# Shaping a nanobody against a cyanophage baseplate protein

Our starting design is a 113-residue nanobody facing a protein that contains the cyanophage Pam3 baseplate plug gp18 domain. Nothing here has been tested at the bench: structures and binding effects alike are computed.

Target: MLQIPLKNLPSQEFQVVLDNQNCTIFVYWRFGLMFLDLTVGDNVVCRGAICRNGASITQFPSLYFRGSLHFWDTQGNQKSPQWDGLADRYVLLYLSEGEEVPLALQY

Starting nanobody: QVQLQESGGGLVQAGGSLRLSCAASGNVRSFFYMGWYRQAPGKEREFVAAIYSGGGTNYADSVKGRFTISRDNAKNTVYLQMNSLKPEDTAVYYCASGFNTYWGQGTQVTVSS

Here is the predicted structure of the unmutated complex.
Amino acid sequence: MLQIPLKNLPSQEFQVVLDNQNCTIFVYWRFGLMFLDLTVGDNVVCRGAICRNGASITQFPSLYFRGSLHFWDTQGNQKSPQWDGLADRYVLLYLSEGEEVPLALQY
Amino acid sequence: QVQLQESGGGLVQAGGSLRLSCAASGNVRSFFYMGWYRQAPGKEREFVAAIYSGGGTNYADSVKGRFTISRDNAKNTVYLQMNSLKPEDTAVYYCASGFNTYWGQGTQVTVSS
């Protein structure tokens, strides 16, 4: 399990290597919600995935992405992430393929 | 299974300090995220502080600058150093792990004026 550092920005795009997967992650605030786009290499895994507390952001299995991404509200209020708390309150987590998923992150 | 045991609570005068400890046992993978919460009589449980295995920390606004969370990975123990205590800090303090799946029994902190 790995924490992916974020900044308190309404929009940010960055590259990160997750278990030898060259990921491009774009997180953005629109319509009062956080959304996430994931690209692995040249392959788009998802666009406009809604970021909720706990649940896997990539709702369906993909041939191009192993593992899962989750947001967690560190204050325990089960709030969906907001851009002005991405650096401290709302954490983005990566779980490796085959890693035991904590119950709180399963739904 | 995860077991959490808080200690270090007690009675202290306003302006004083206490150090709480949370000893954890069982599945250590549940210790990636550990937090402190508190509950005063007649109030809802509220967030105090959290720490990640990588050392990142987050604090409630009401305790920033006064409380410090830390961990000793070798002992599977999380600490809450509480300085400049106020009567409004009086509560039962709970340790949580496994993304708030596992909770300790709590330790009472009483701050007298």

Numbering runs sequentially along each chain, with no antibody scheme. The binder's F32 (CDR1) and F99 (CDR3) rest on a hydrophobic patch that includes target M1, W72 and L93. Its Y33, Y37, F47, Y52 and N58 gather around the target loop carrying T74 and Q75.

Every swap is on the binder, and each variant is built on and compared with the incumbent, the best design so far.

## The hydrophobic patch

Problem: Binder Y52 touches target T74 and V91, F99 covers M1, W72, L93, P102 and L105, and N100 grazes W72 and G76. Do Y52D, F99K and N100K together affect binding?

Solution: They seem to: predicted binding weakens drastically. No reliable pose emerges. Putting charges against largely nonpolar surface is a plausible cause, though the three swaps cannot be separated.

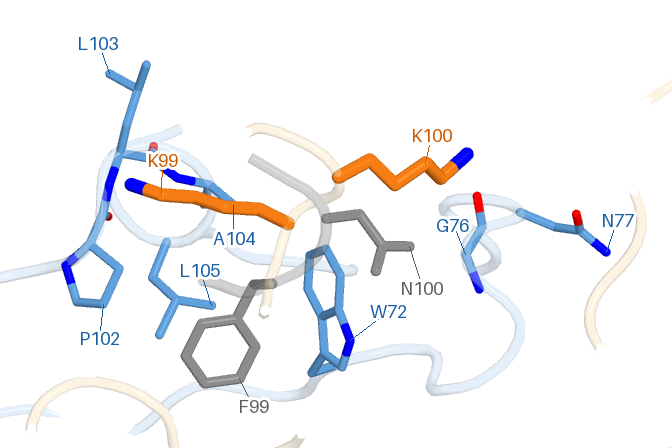
F99K and N100K overlaid on the incumbent's pose near target W72, P102 and L105, with old side chains gray, new ones orange and target residues blue. In every panel, a dashed line is a polar contact in that particular model; the text goes by what most predictions agree on, which may be fewer bonds.

Problem: Binder F32 lies against target M1 and L93, while N100 skims W72 and G76. Does a variant with F32I and N100K bind more tightly?

Solution: No; modelled binding is weaker. Its placement is uncertain, so we can only guess whether the lost ring, the added charge or both are responsible.

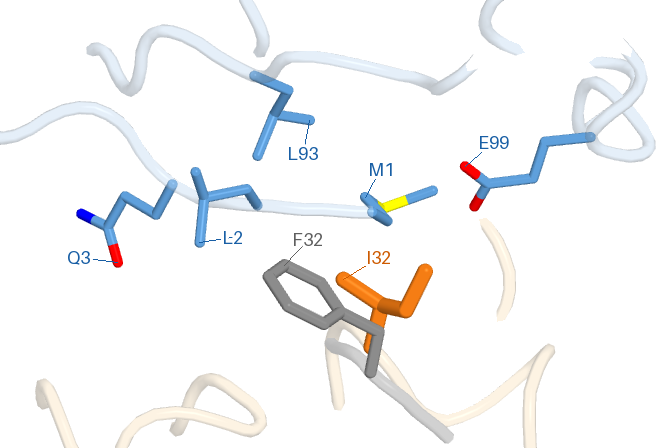
F32I overlaid on the incumbent's pose beside target M1, L2, Q3 and L93.

## CDR2 and its neighbours

Problem: Binder Y52 spans target T74 and V91, and T101 has no lasting contact. Is it true that Y52L with T101S would leave binding unaffected?

Solution: No, predicted binding rises sharply, and this variant becomes the incumbent. L52 keeps the V91 contact but leaves T74, S101 brushes target A104, and binder N58 gains a hydrogen bond to target Q75. A smaller residue at 52 may let CDR2 settle better, but either swap could contribute.

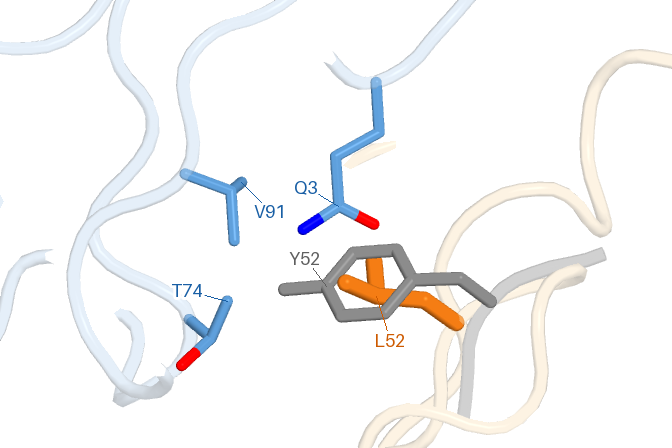
Y52L beside target Q3, T74 and V91.

Problem: Binder F99 nestles among target M1, W72, L93, P102 and L105. How would you characterise the effect of F99Y?

Solution: Strongly unfavourable: computed binding suffers. Y99 loses L105, and binder F32 and F47 lose target M1 and T74 respectively, despite new CDR2 contacts with target T74 and D88. The added hydroxyl probably suits this greasy pocket poorly and shifts the whole binder.

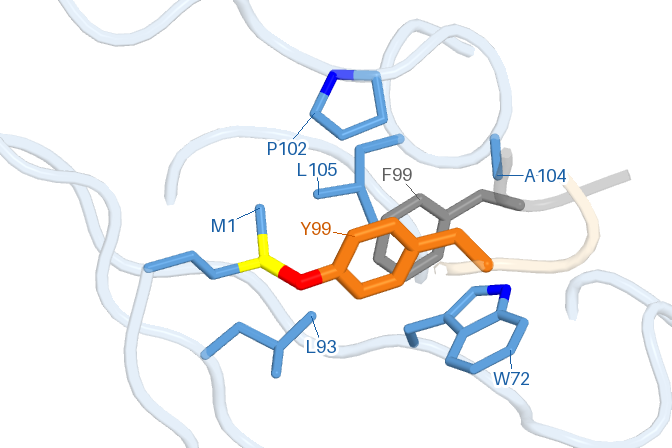
F99Y among target M1, W72, L93, P102 and L105.

Problem: Binder G56 makes no consistent contact with the target. G56T would impair recognition: true?

Solution: Not true; recognition is predicted to improve, giving us a new incumbent. T56 hydrogen-bonds to target Q3 and leans on D88, while binder F32 and L52 also reach Q3. Threonine offers a hydroxyl and a methyl where glycine has no side chain, which likely fills a gap at this polar edge.

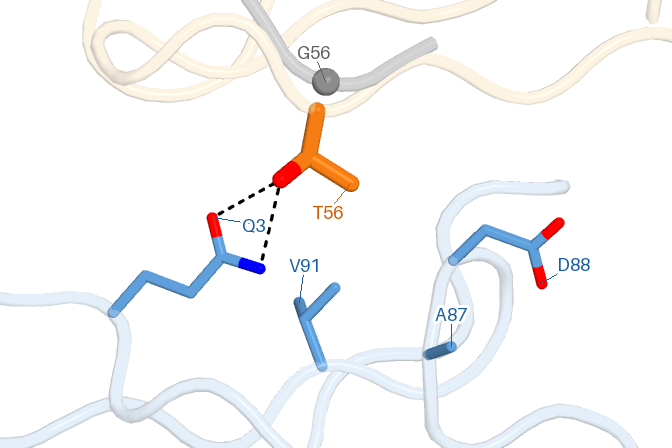
G56T near target Q3, A87 and D88.

Problem: Binder Y33 touches target W72 and T74 and hydrogen-bonds to the T74 backbone. L52 meets target Q3 and V91, and N58 bonds to Q75 while touching D88 and R89. Would you expect Y33L, L52I and N58R to help?

Solution: No, they should badly hinder engagement. The prediction finds no dependable arrangement. Leucine cannot make tyrosine's side-chain hydrogen bond, and arginine may crowd target R89, but neither explanation is isolated.

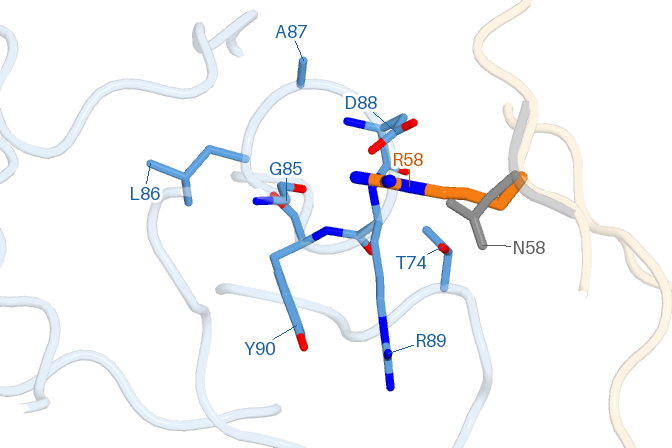
N58R overlaid on the incumbent's pose near target T74, D88 and R89.

## Around CDR1

Problem: Binder Y33 holds target W72 and T74, whereas Y59 only grazes Q75. Does Y33N with Y59N affect binding?

Solution: It seems to: modelled binding falls steeply. N33 keeps W72 but loses T74, including the backbone bond, while N59 still grazes Q75. Other contacts reshuffle, and binder T56 loses its bond to target Q3. The shortened side chain at 33 is the likelier culprit, since position 59 contributes little contact.

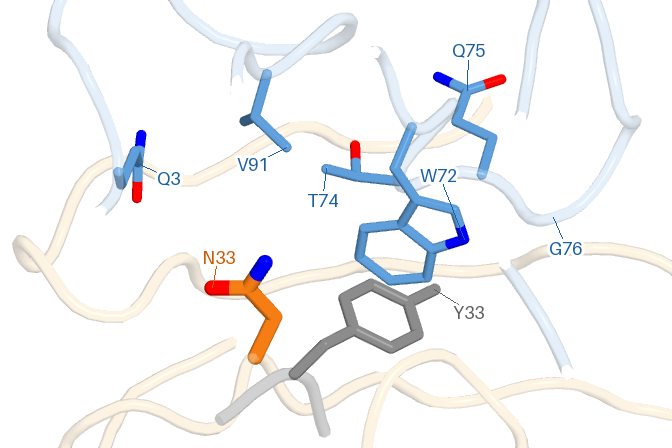
Y33N beside target W72, T74 and Q75.

Problem: Binder F32 now covers target M1, L2, Q3 and L93. Does the F32L variant bind more tightly than the incumbent?

Solution: No; predicted binding is much weaker. L32 reaches only M1. Being hydrophobic is apparently not enough here: the broad ring seems needed to bridge the target's N-terminus and L93.

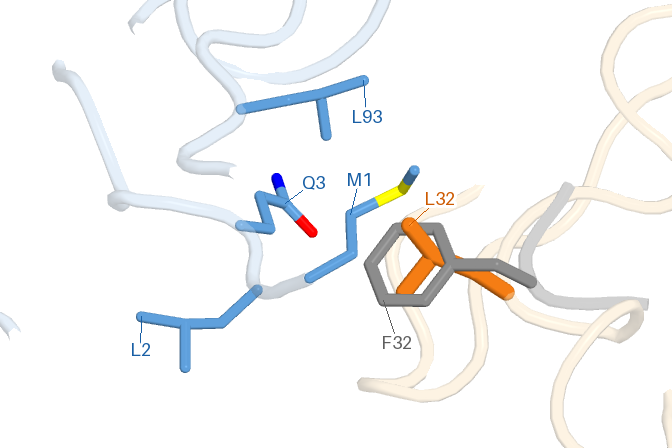
F32L beside target M1, L2, Q3 and L93.

Problem: Binder N27 has no regular partner, F32 covers the target's N-terminus and L93, and N58 meets Q75, D88 and R89. Is it true that N27P, F32L and N58S would leave binding unaffected?

Solution: No, computed binding drops a long way. P27 stays out of contact, L32 again holds only M1, and S58 bonds to target T74 instead. Binder R29 gains a salt bridge to target E100, but F32L is costly alone and the additions evidently fail to rescue it.

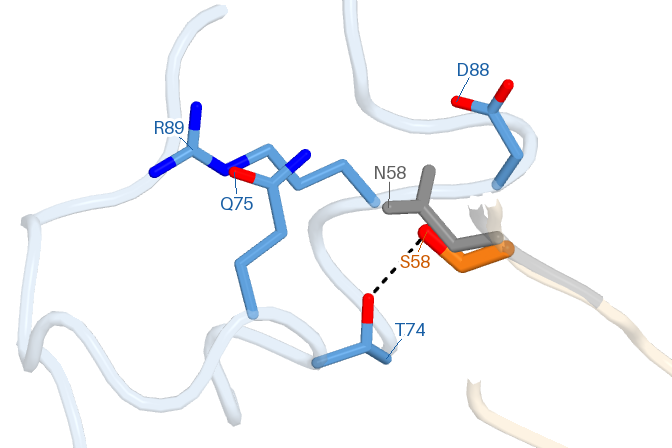
N58S near target T74, Q75, D88 and R89.

## Where CDR3 meets the target's tryptophan

Problem: Binder R29 and F31 have no stable contacts, and N100 just brushes target W72 and G76. How would you characterise R29S, F31T and N100L together?

Solution: Favourable: predicted binding improves, and the incumbent takes all three. L100 settles against W72, S29 and T31 remain off the interface, and binder L52 lets go of target Q3. Leucine on tryptophan's nonpolar face is an appealing explanation, although the CDR1 swaps could act through loop shape.

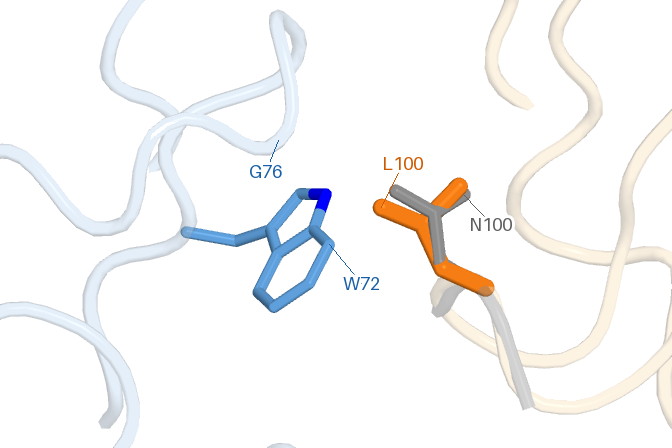
N100L beside target W72 and G76.

Problem: Binder L100 rests on target W72. L100Y would impair recognition: true?

Solution: True, modelled recognition is severely impaired. Y100 keeps W72, adds G76 and bonds to the target's T74 backbone, while binder F47 loses T74. The new contacts do not explain the drop; perhaps the ring displaces that loop.

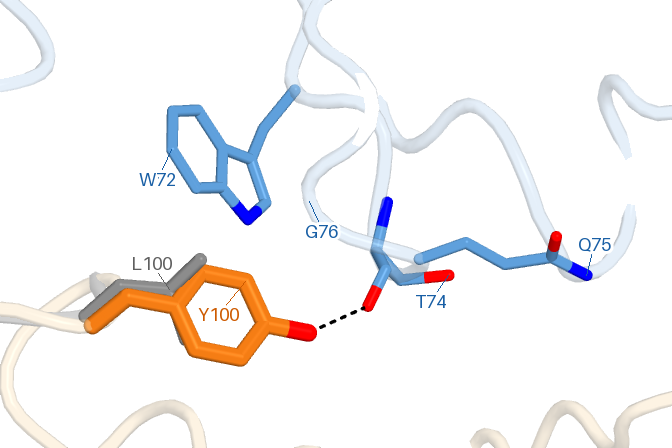
L100Y near target W72, T74, Q75 and G76.

Problem: Binder N58 bonds to target Q75 and touches D88 and R89, while L100 sits on W72. Would you expect N58D with L100I to help?

Solution: No, the pair is expected to hinder engagement. I100 retains W72, and D58 bonds to both T74 and Q75 but brings a negative charge close to target D88. Binder T56 also loses D88. Repulsion may matter, as may isoleucine's different shape.

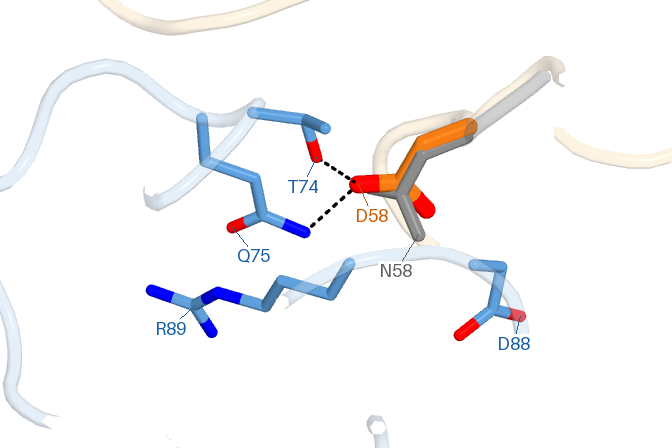
N58D among target T74, Q75, D88 and R89.

## Across the binding face

Problem: Binder Y33 engages target W72 and T74, and L52 touches V91. Does Y33D with L52G affect binding?

Solution: It seems to: predicted binding is far weaker. No trustworthy pose is found. Together the swaps strip away much nonpolar surface and put a charge near W72, which probably undermines the centre of the interface.

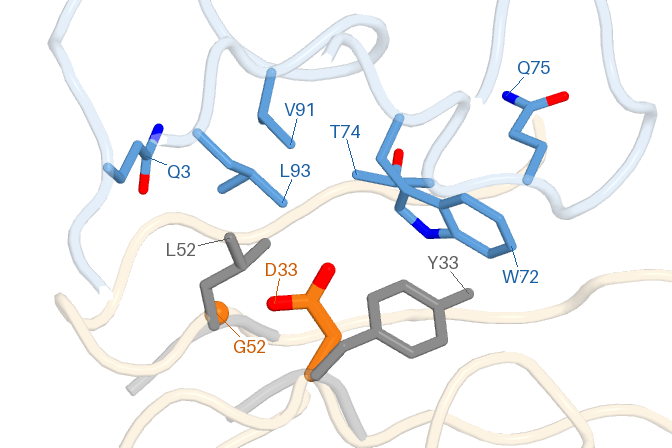
Y33D and L52G overlaid on the incumbent's pose near target W72, T74 and V91.

Problem: Binder L52 leans on target V91. Does the L52F variant bind more tightly?

Solution: No; computed binding is much weaker. F52 touches target T74, V91 and L93, but binder T56 loses target D88. The ring may prop CDR2 away, consistent with the earlier gain in the variant that replaces Y52 with leucine.

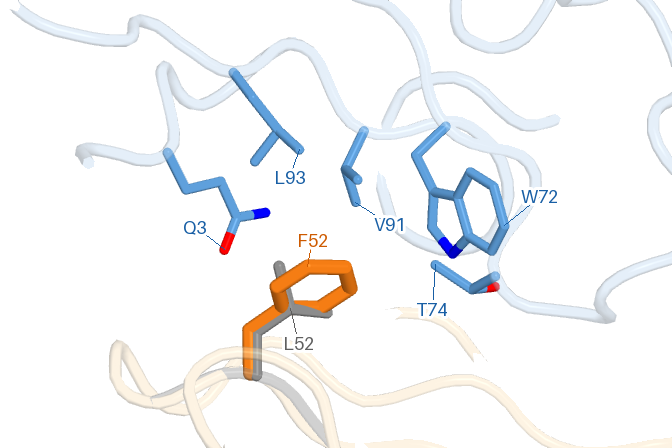
L52F beside target T74, V91 and L93.

Problem: Binder F32 covers target M1, L2, Q3 and L93, and F99 fills the pocket between M1, W72, L93, P102 and L105. Is it true that F32D with F99A would leave binding unaffected?

Solution: No, predicted binding plunges. D32 has no persistent contact, and A99 loses L93 and L105 despite gaining a backbone bond to target A104. Binder Y33 and T56 lose their bonds to target T74 and Q3 as the interface rearranges. Removing both rings likely leaves the patch poorly covered.

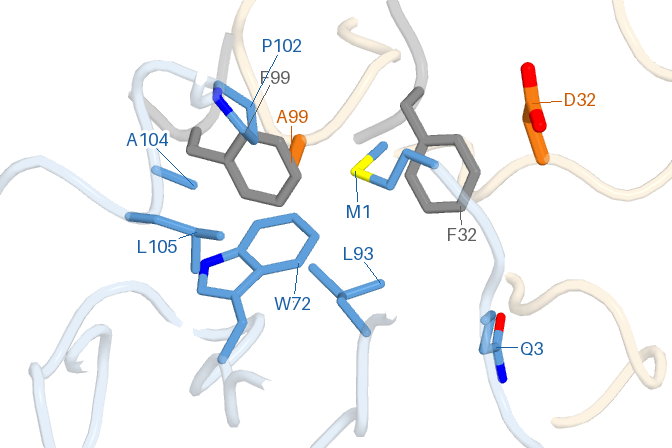
F99A and F32D near target M1, W72, L93 and P102.

Problem: Binder A50 touches target T74, and L100 touches W72. How would you characterise A50V with L100I?

Solution: Unfavourable: modelled binding suffers. Both keep their partners and binder F99 gains target A104, but binder F47 loses T74. Valine may crowd that spot, though L100I appears in two weaker variants and could be responsible.

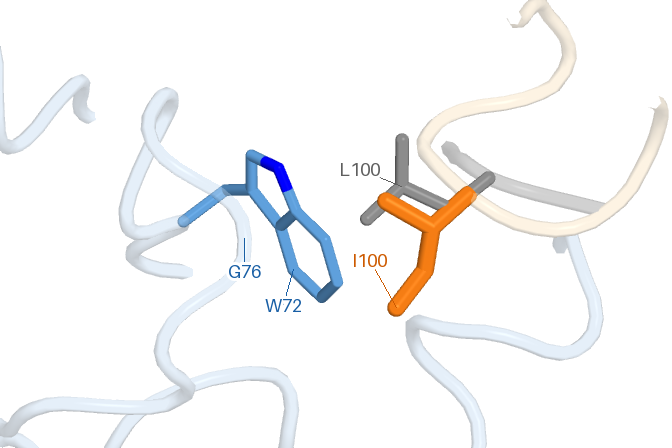
L100I beside target W72 and G76.

## What this target wants

The best design carries R29S, F31T, Y52L, G56T, N100L and T101S. It has a confidently modelled interface and is predicted to bind far better than the start.

Final nanobody: QVQLQESGGGLVQAGGSLRLSCAASGNVSSTFYMGWYRQAPGKEREFVAAILSGGTTNYADSVKGRFTISRDNAKNTVYLQMNSLKPEDTAVYYCASGFLSYWGQGTQVTVSS

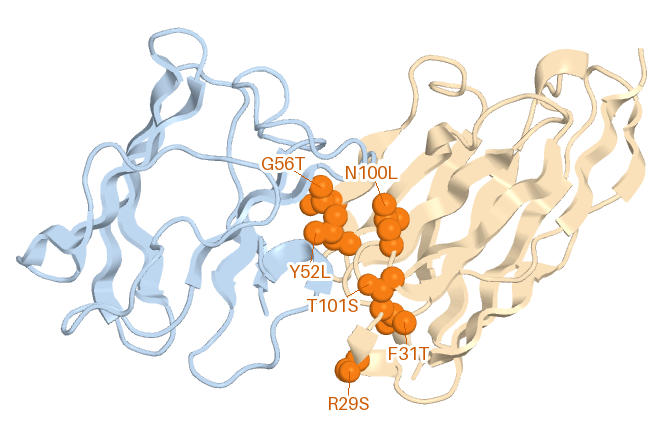
The final complex, with the target pale blue, the binder pale orange and side chains that differ from the start as orange spheres.

The predictions favor phenylalanines at binder positions 32 and 99 over the target's hydrophobic patch, with even leucine at 32 or tyrosine at 99 proving costly. They favor leucine over an aromatic ring at 52, against target V91, and at 100, against target W72.

At the polar edge, they favor T56 reaching target Q3 and D88. Binder Y33 and N58, which hydrogen-bond to the target's T74–Q75 loop, look worth keeping along with the small A50, although these three are only ever swapped in combination. Binder Y37 and F47, never varied, complete the hold on that loop.

The modelled results argue against charges on the hydrophobic patch, a negative charge beside target D88, and extra bulk around target T74, even when a larger side chain makes more contacts.